Q: How can an antibody grip a surface that mixes basic side chains, which favor water or a countercharge, with greasy patches that favor burial? The target is ribosomal protein bL28 from Ehrlichia chaffeensis.

Target: MSRVCDITGQGKSFGNKVSHSNRKTKRAYLVNLHNVTLVSDILNRKFKFKVSSRTLRTVNYKGGLDLYLLNTSSRKLTDKAQKIKKLVKNAVAKGVKVSL

Starting antibody Fv: VH: EVQLVQSGAEVKKPGSSVKVSCKASGGTFRNSAISWVRQAPGQGLEWMGGIMVIDDKTNYAQKFQGRVTITADESTSTAYMELSSLRSEDTAVYYCARMDLFIGVTDSWGQGTLVTVSS VL: NFMLTQPHSVSESPGKTVTISCTRSSGSIYSVTIYWYQQRPGSAPTTVIYRNRRRPSGVPDRFSGSIDSSSNSASLTISGLKTEDEADYYCQSTDYKKDIWVFGGGTKLTVL

In silico complex, binder last:
Amino acid sequence: MSRVCDITGQGKSFGNKVSHSNRKTKRAYLVNLHNVTLVSDILNRKFKFKVSSRTLRTVNYKGGLDLYLLNTSSRKLTDKAQKIKKLVKNAVAKGVKVSL
Amino acid sequence: EVQLVQSGAEVKKPGSSVKVSCKASGGTFRNSAISWVRQAPGQGLEWMGGIMVIDDKTNYAQKFQGRVTITADESTSTAYMELSSLRSEDTAVYYCARMDLFIGVTDSWGQGTLVTVSS
Amino acid sequence: NFMLTQPHSVSESPGKTVTISCTRSSGSIYSVTIYWYQQRPGSAPTTVIYRNRRRPSGVPDRFSGSIDSSSNSASLTISGLKTEDEADYYCQSTDYKKDIWVFGGGTKLTVL
């Protein structure tokens, strides 16, 4: 699963165009994975991820990496993302001065 | 550098509707979340609702549920807010605001559209 | 839903530092992210802080944001006050479960 989103574990996606004009276009759409650096303000750390555009939009819509992880079920996260979620949860439990 | 240009001021009668437009230039419109915020004279900011352009998913403040409709048209890079059953207390300046979903910042506000509801 | 409470007004002299608070009524300040907007008289708002402490491009570093769990609040701090900083300031957050915005009542900053 080398071509999977580092946060959600989603692999390649495919779209089926309902079209009979060109059958070559029915092959799977590869998930466009972007190399991004996301910041955890709570941990005061940067993390590099390879993520889909959908995941990036969702993370930012939900207020950034920290809040996204805290409010996403661990079952929906990769091992990498779960480890970071645990670090964020522990830092919140210890208080704000750690995240400055 | 995204700019948001809104439609001009409107004078409306109670019971009518108004539709305000918000045209974006620069940036990538489909990566936008557009929010609508109003400000009555001498009052603070009040969120009405918003739309995630790429999937047309809308959310509305409970106060406006049933009276407000927010839409987006990617072909013209324009968002719209329509408020129905207007009352005098709907007199306000209506703003649109854009969040860039790739960087997570509200990076632009429209200039505002004055809507006056006179009885 | 929760409320965000701001002082009605604050004032301070040019060159000094002012702090504007934004207190969350229920739930933890860590469970939301705070934005700050500046609105000069007759103008549209502009964003000065996003996600608690980050500055958009073009916002001077004399503007800073912080959060504090003990008071359950966010703060906007403006150092080296200038007369052009005289404006209304609003905090805003998103309720991530409902995807709705909540605004504070606004704070009028007067620069003497």

A: It has to suit both chemistries at once. The structures and outcomes discussed here are a model's predictions, plausible but unmeasured. Numbering is sequential along each chain.

Q: The first trial changes heavy-chain isoleucine 103 to tyrosine and glycine 104 to threonine, plus light-chain valine 32 to lysine and arginine 51 to tyrosine. What happens?

A: The arginine hydrogen-bonds to target Asn60 and rests against Gly64; the others graze Asn60 or Leu67. The modelled interaction gets far weaker, with no reliable binding arrangement. Losing the arginine or crowding the glycine's position could be responsible.

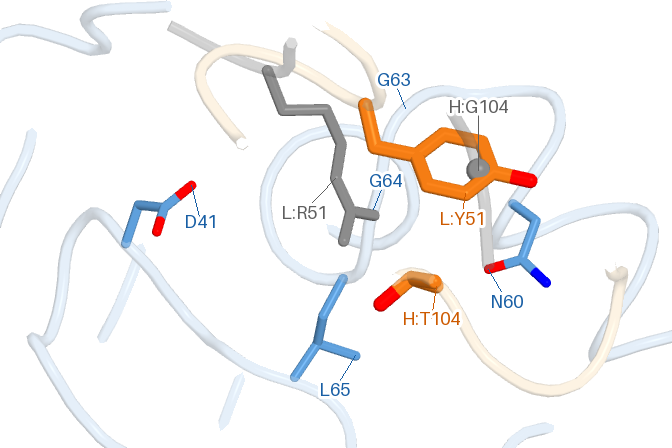
Light-chain arginine 51 to tyrosine and heavy-chain glycine 104 to threonine near target Asn60 and Gly64, with old side chains gray, new ones orange and the target blue. Throughout, dashed lines are the polar contacts of just the one model drawn; only those that persist from model to model count as bonds in the text.

Q: What about heavy-chain methionine 52 to isoleucine, phenylalanine 102 to leucine and isoleucine 103 to arginine?

A: Methionine touches target Tyr61, phenylalanine covers Ser53, Leu56 and Arg57, and isoleucine skims Asn60. Predicted affinity holds steady. The two hydrophobic replacements preserve most contacts, which probably suffices.

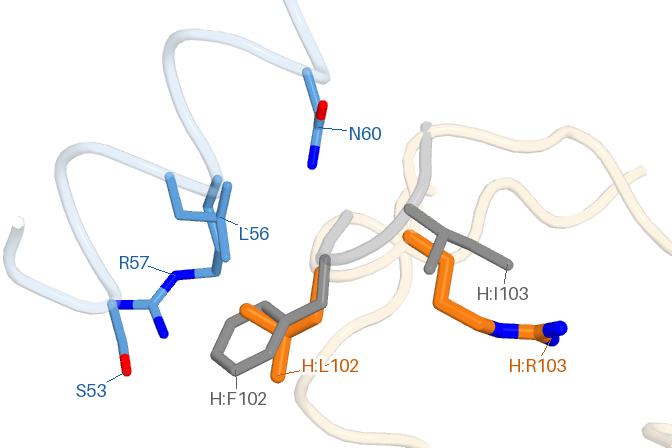
Heavy-chain phenylalanine 102 to leucine and isoleucine 103 to arginine, with target Leu56, Arg57 and Asn60.

Q: And light-chain tyrosine 30 to valine, threonine 33 to serine and aspartate 99 to arginine?

A: Tyrosine meets target Val92 and Val96, threonine meets Leu67, and aspartate pairs with Lys62. The modelled interaction is about unchanged. Valine keeps the hydrophobic contacts, and the lost salt bridge seems dispensable.

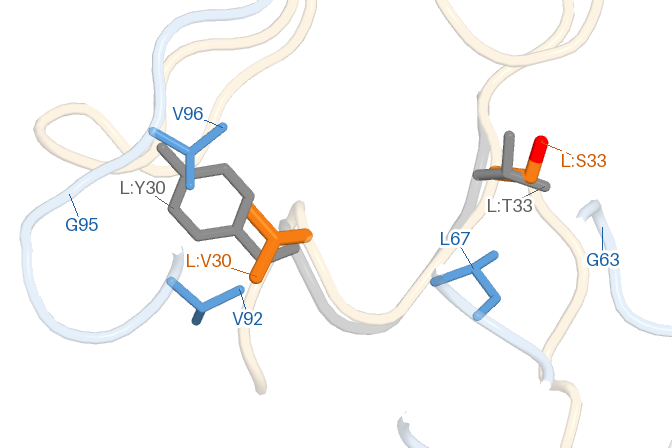
Light-chain tyrosine 30 to valine and threonine 33 to serine, with target Leu67, Val92 and Val96.

Q: What follows from heavy-chain alanine 33 to threonine, methionine 99 to alanine and phenylalanine 102 to tryptophan, with light-chain valine 32 to methionine?

A: Alanine touches target Tyr61 and phenylalanine the same helix; methionine and valine brush Asn60 and Leu67. Little change in affinity is expected. Tryptophan trades target Arg57 for His34, perhaps an even exchange.

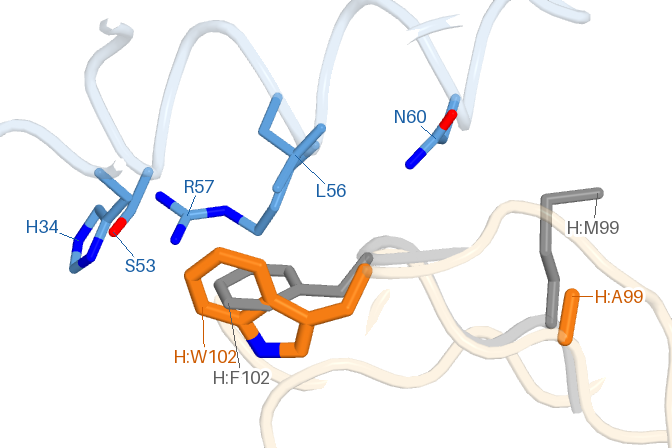
Heavy-chain phenylalanine 102 to tryptophan and methionine 99 to alanine, with target His34, Arg57 and Asn60.

Q: How about heavy-chain alanine 33 to tyrosine, with light-chain serine 31 to tyrosine and threonine 94 to glutamine?

A: Alanine contacts target Tyr61, serine grazes Leu67, and threonine has no steady partner. This combination is expected to enhance affinity and becomes the parent sequence. Light-chain Tyr31 reaches target Leu70, while heavy-chain Tyr33 and light-chain Gln94 lie against target Tyr61, the glutamine adding a hydrogen bond. Fuller burial of both patches may explain the gain, though no single substitution can be credited.

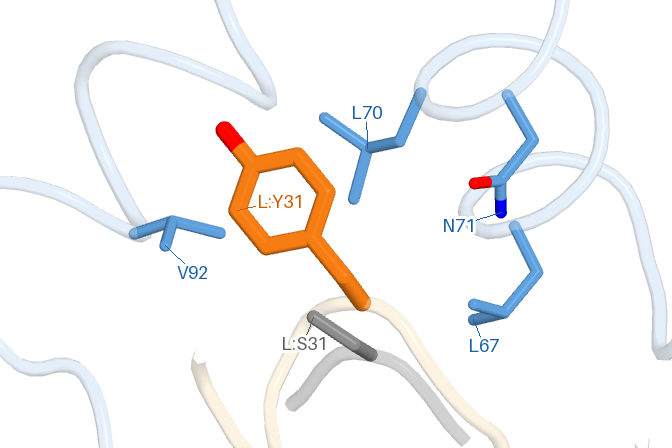
Light-chain serine 31 to tyrosine, with target Leu67 and Leu70.

Q: Suppose we change heavy-chain tyrosine 33 to leucine and threonine 58 to isoleucine, plus light-chain tyrosine 30 to leucine and glutamine 94 to threonine?

A: Heavy-chain Tyr33 and the glutamine engage target Tyr61, light-chain Tyr30 bonds to the target backbone around Val96, and the threonine lacks a partner. Predicted affinity stays similar. The hydrogen bonds go, but both leucines retain hydrophobic contacts, apparently enough.

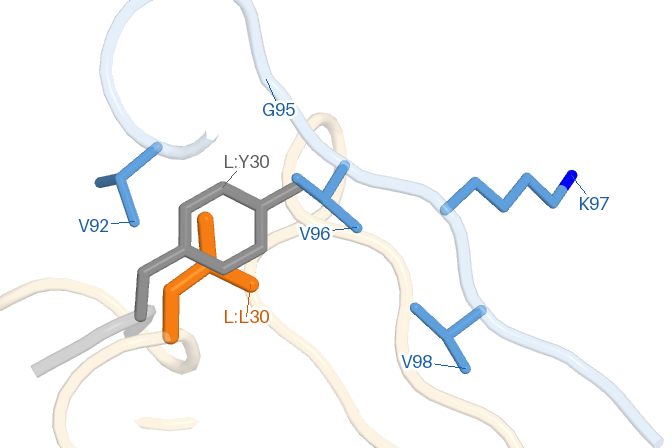
Light-chain tyrosine 30 to leucine, with target Val92 and Val96.

Q: And heavy-chain asparagine 31 to aspartate and methionine 99 to phenylalanine, with light-chain tyrosine 30 to leucine?

A: Asparagine skims target Arg57, methionine meets Tyr61, and tyrosine covers Val92 and Val96. The modelled interaction hardly shifts. Phenylalanine adds contact with target Asn60 while leucine sits loosely, so gains and losses may cancel.

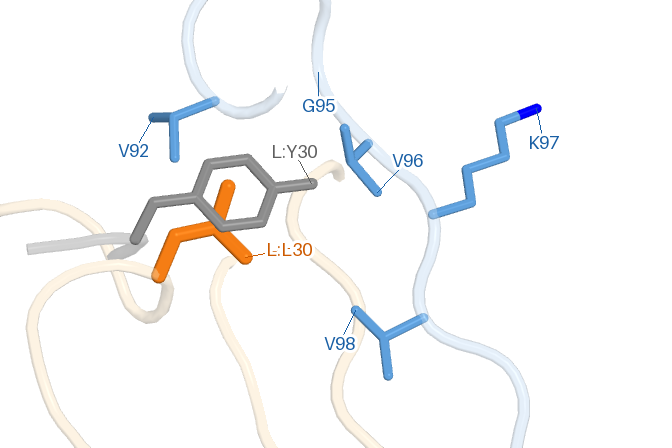
Light-chain tyrosine 30 to leucine beside target Gly95, Val96 and Lys97.

Q: What of heavy-chain tyrosine 33 to histidine, with light-chain tyrosine 30 to leucine and valine 32 to asparagine?

A: The originals lie by target Tyr61, Val96 and Leu67, respectively. Affinity is expected to stay level. Histidine still meets target Tyr61, suggesting that another ring can serve; the other replacements make only glancing contact.

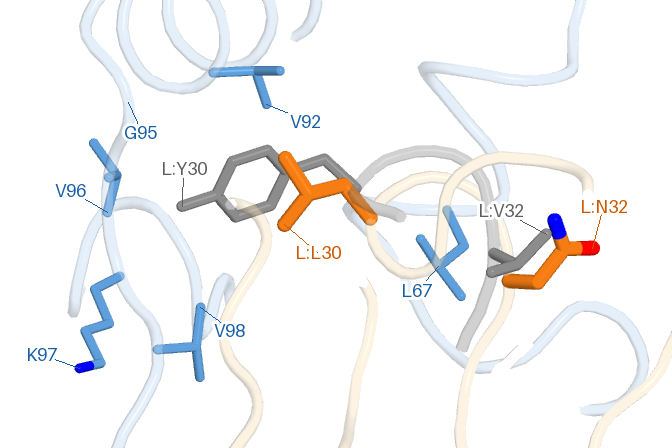
Light-chain tyrosine 30 to leucine and valine 32 to asparagine, with target Leu67 and Val96.

Q: What comes of heavy-chain tyrosine 33 to tryptophan, with light-chain tyrosine 31 to tryptophan and arginine 51 to asparagine?

A: The tyrosines touch target Tyr61 and Leu70, and arginine bonds to Asn60. This is expected to reduce affinity greatly, and the complex has no dependable geometry. Both trials replacing this arginine fare badly, which implicates it, although oversized rings could also contribute.

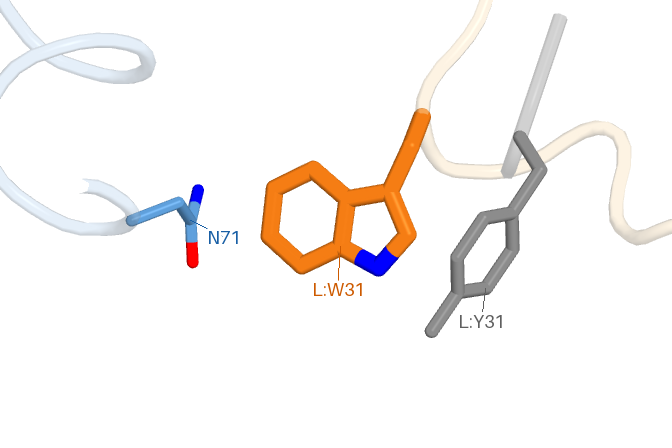
Light-chain tyrosine 31 to tryptophan near target Asn71, with the old binder laid onto the new pose.

Q: And heavy-chain methionine 52 to isoleucine, with light-chain glutamine 94 to threonine and tryptophan 101 to aspartate?

A: All three contact target Tyr61, the latter two with hydrogen bonds. The modelled interaction becomes much weaker, leaving new contacts uncertain. The first two substitutions are tolerated in other trials, so suspicion falls on exchanging tryptophan's broad ring for a small charged group.

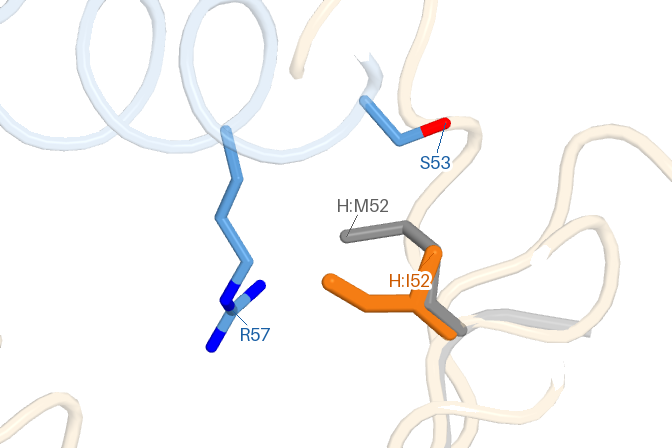
Heavy-chain methionine 52 to isoleucine near target Ser53 and Arg57, with the old binder laid onto the new pose.

Q: How about heavy-chain isoleucines 54 and 103 to histidine, with light-chain glutamine 94 to tyrosine?

A: In order, they rest against target Arg57, brush Asn60 and bond to Tyr61. Predicted affinity is much the same. Each replacement keeps its neighbor, suggesting that glutamine's hydrogen bond is optional.

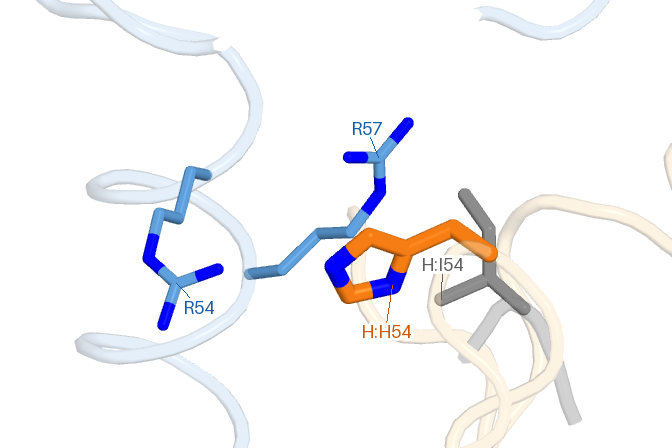
Heavy-chain isoleucine 54 to histidine, with target Arg54 and Arg57.

Q: What about heavy-chain methionine 99 to phenylalanine, with light-chain threonine 33 to alanine and arginine 54 to tyrosine?

A: Methionine meets target Tyr61, threonine meets Gly63 and Leu67, and arginine pairs with Asp41. The modelled interaction gets slightly stronger, making this the parent sequence. Phenylalanine spans target Asn60 and Tyr61, tyrosine hydrogen-bonds to Asp41, and alanine makes less contact. The added ring surfaces may help, though the same phenylalanine brings no net gain in its earlier combination.

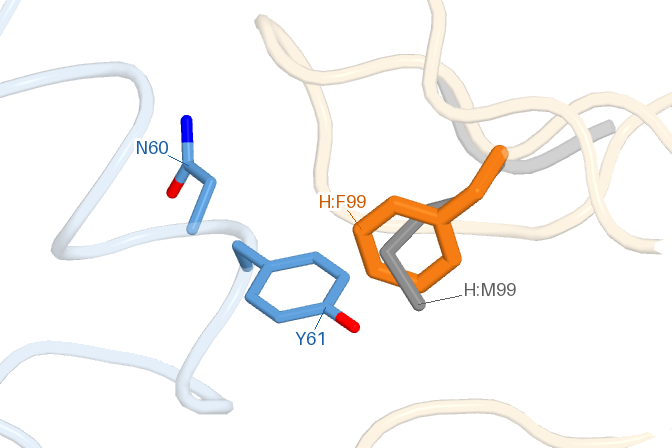
Heavy-chain methionine 99 to phenylalanine, with target Asn60 and Tyr61.

Q: And heavy-chain tyrosine 33 to phenylalanine, with light-chain tyrosines 30 and 31 to leucine and glutamine 94 to glutamate?

A: The heavy-chain tyrosine and the glutamine engage target Tyr61; the light-chain tyrosines cover Val92, Val96 and Leu70. These substitutions are expected to reduce affinity. Contacts with target Tyr61 and Leu70 persist, but light-chain Leu30 sits loosely and the heavy chain loses some packing at target Leu56 and Asn60. Thinner coverage or partial burial of glutamate's charge may be the cost.

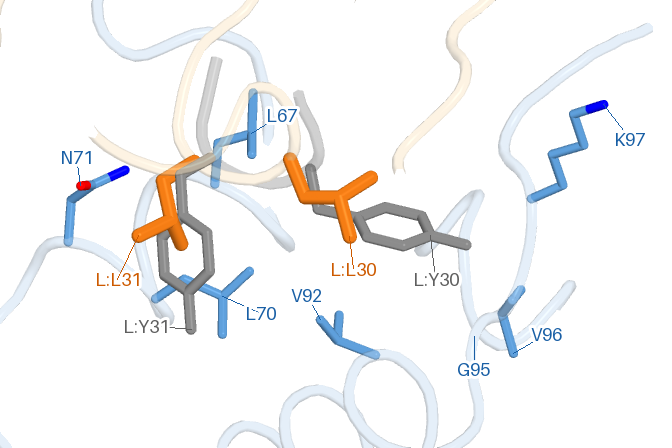
Light-chain tyrosines 30 and 31 to leucine, with target Leu70, Val92 and Val96.

Q: What happens with heavy-chain isoleucine 54 to alanine, plus light-chain tyrosine 30 to glycine and valine 32 to tyrosine?

A: Isoleucine touches target Arg57, tyrosine covers Val92 and Val96, and valine grazes Leu67. No clear affinity change is predicted. Glycine gives up the target valines, but heavy-chain Asp55 gains salt bridges to target Arg54 and Arg57, possibly compensating.

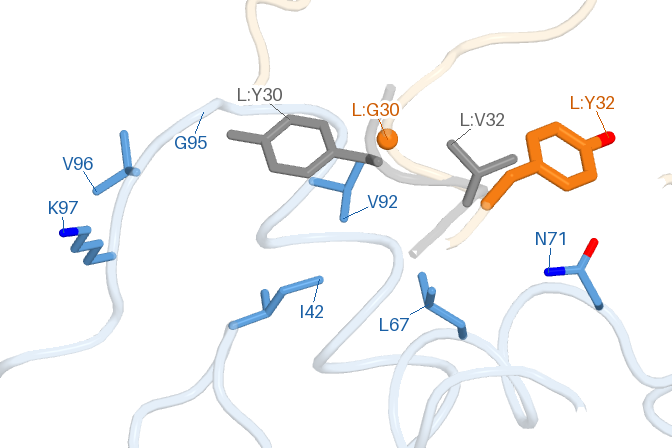
Light-chain tyrosine 30 to glycine and valine 32 to tyrosine, with target Leu67, Asn71 and Val92.

Q: And heavy-chain threonine 28 to serine, asparagine 31 to aspartate and methionine 52 to isoleucine, with light-chain tyrosine 30 to leucine?

A: Threonine has no steady partner, asparagine skims target Arg57, methionine meets Tyr61, and tyrosine covers Val92 and Val96. The set is expected to enhance affinity slightly and becomes the parent sequence. Heavy-chain Asp31 and Asp55 pair with target Arg57 and Arg54, while isoleucine and leucine preserve the packing. Charge matching plausibly helps, but depends on context: the same Asp31 forms no bridge in its earlier trial.

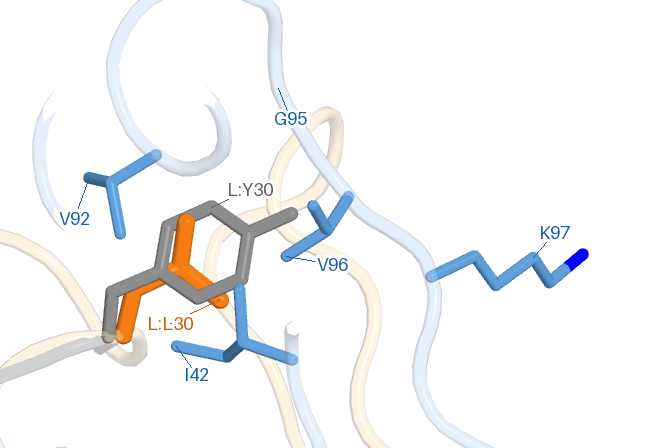
Light-chain tyrosine 30 to leucine, with target Ile42, Val92 and Val96.

Q: What of heavy-chain aspartate 55 to leucine, phenylalanine 102 to threonine and isoleucine 103 to tyrosine?

A: Aspartate pairs with target Arg54, phenylalanine covers Ser53, Leu56 and Arg57, and isoleucine brushes Asn60. The modelled interaction stays comparable. The bridge and ring contacts vanish, but threonine keeps the backbone hydrogen bond to target Asn60, which may matter more.

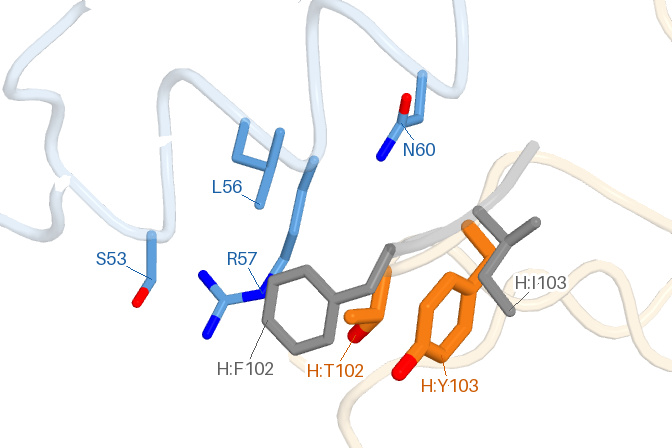
Heavy-chain phenylalanine 102 to threonine and isoleucine 103 to tyrosine, with target Leu56 and Asn60.

Q: How about heavy-chain asparagine 59 to methionine, with light-chain leucine 30 to isoleucine and tyrosine 96 to asparagine?

A: Asparagine bonds to target Tyr61, leucine meets Val92 and Val96, and tyrosine bonds to Lys62's backbone. Expected affinity barely moves. Isoleucine keeps both target valines, and the two lost hydrogen bonds perhaps offer little over bonds to water.

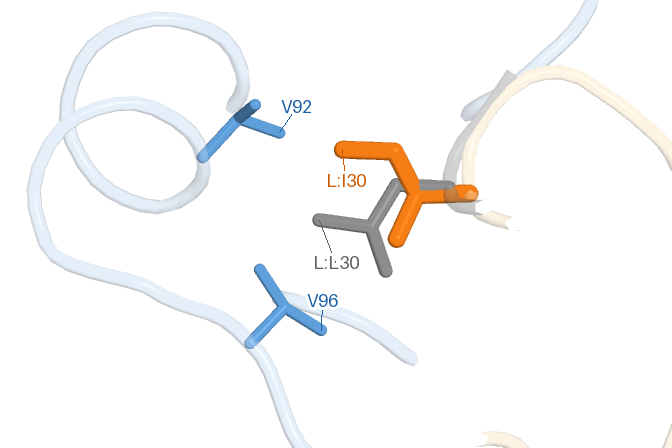
Light-chain leucine 30 to isoleucine, with target Val92 and Val96.

Q: And heavy-chain aspartate 31 to arginine and phenylalanine 102 to threonine, with light-chain valine 32 to phenylalanine?

A: Aspartate pairs with target Arg57, phenylalanine lies along that helix, and valine grazes Leu67. Predicted affinity remains about equal. The salt bridge and heavy-chain ring contacts disappear, and the new phenylalanine only skims target Leu67. The contacts do not readily explain this tolerance.

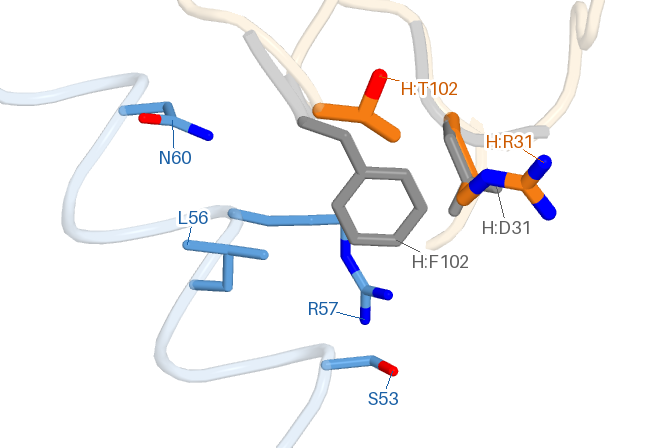
Heavy-chain phenylalanine 102 to threonine and aspartate 31 to arginine, with target Arg57 and Asn60.

Q: Which design comes out best overall?

A: It carries heavy-chain Ser28, Asp31, Tyr33, Ile52 and Phe99, with light-chain Leu30, Tyr31, Ala33, Tyr54 and Gln94. Its modelled interaction is far stronger than the starting design's.

Sequence: VH: EVQLVQSGAEVKKPGSSVKVSCKASGGSFRDSYISWVRQAPGQGLEWMGGIIVIDDKTNYAQKFQGRVTITADESTSTAYMELSSLRSEDTAVYYCARFDLFIGVTDSWGQGTLVTVSS VL: NFMLTQPHSVSESPGKTVTISCTRSSGSILYVAIYWYQQRPGSAPTTVIYRNRYRPSGVPDRFSGSIDSSSNSASLTISGLKTEDEADYYCQSQDYKKDIWVFGGGTKLTVL

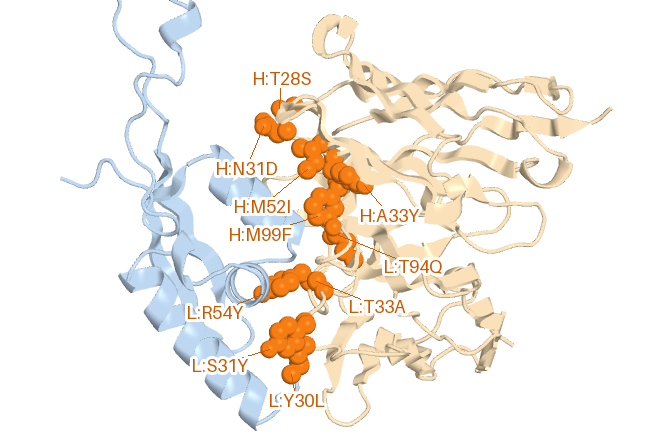
The final complex, with the target pale blue, the binder pale orange and side chains that differ from the start as orange spheres.

Q: What does this target want from a binder?

A: The predictions favor surrounding target Tyr61 with aromatic or hydrophobic side chains at heavy-chain positions 33, 52, 99 and 101, together with light-chain Trp101. They also favor light-chain Tyr31 against target Leu70, and backbone hydrogen bonds from heavy-chain positions 101 and 102 to target Asn60. Acidic residues at heavy-chain 31 and 55 suit the target's arginines but appear optional, while heavy-chain 102 and light-chain 30 accept varied side chains.

The predictions argue against replacing light-chain Arg51 or Trp101, and more tentatively against combining a charge at light-chain 94 with loss of the ring at light-chain 31. Each preference is inferred from substitutions made in groups.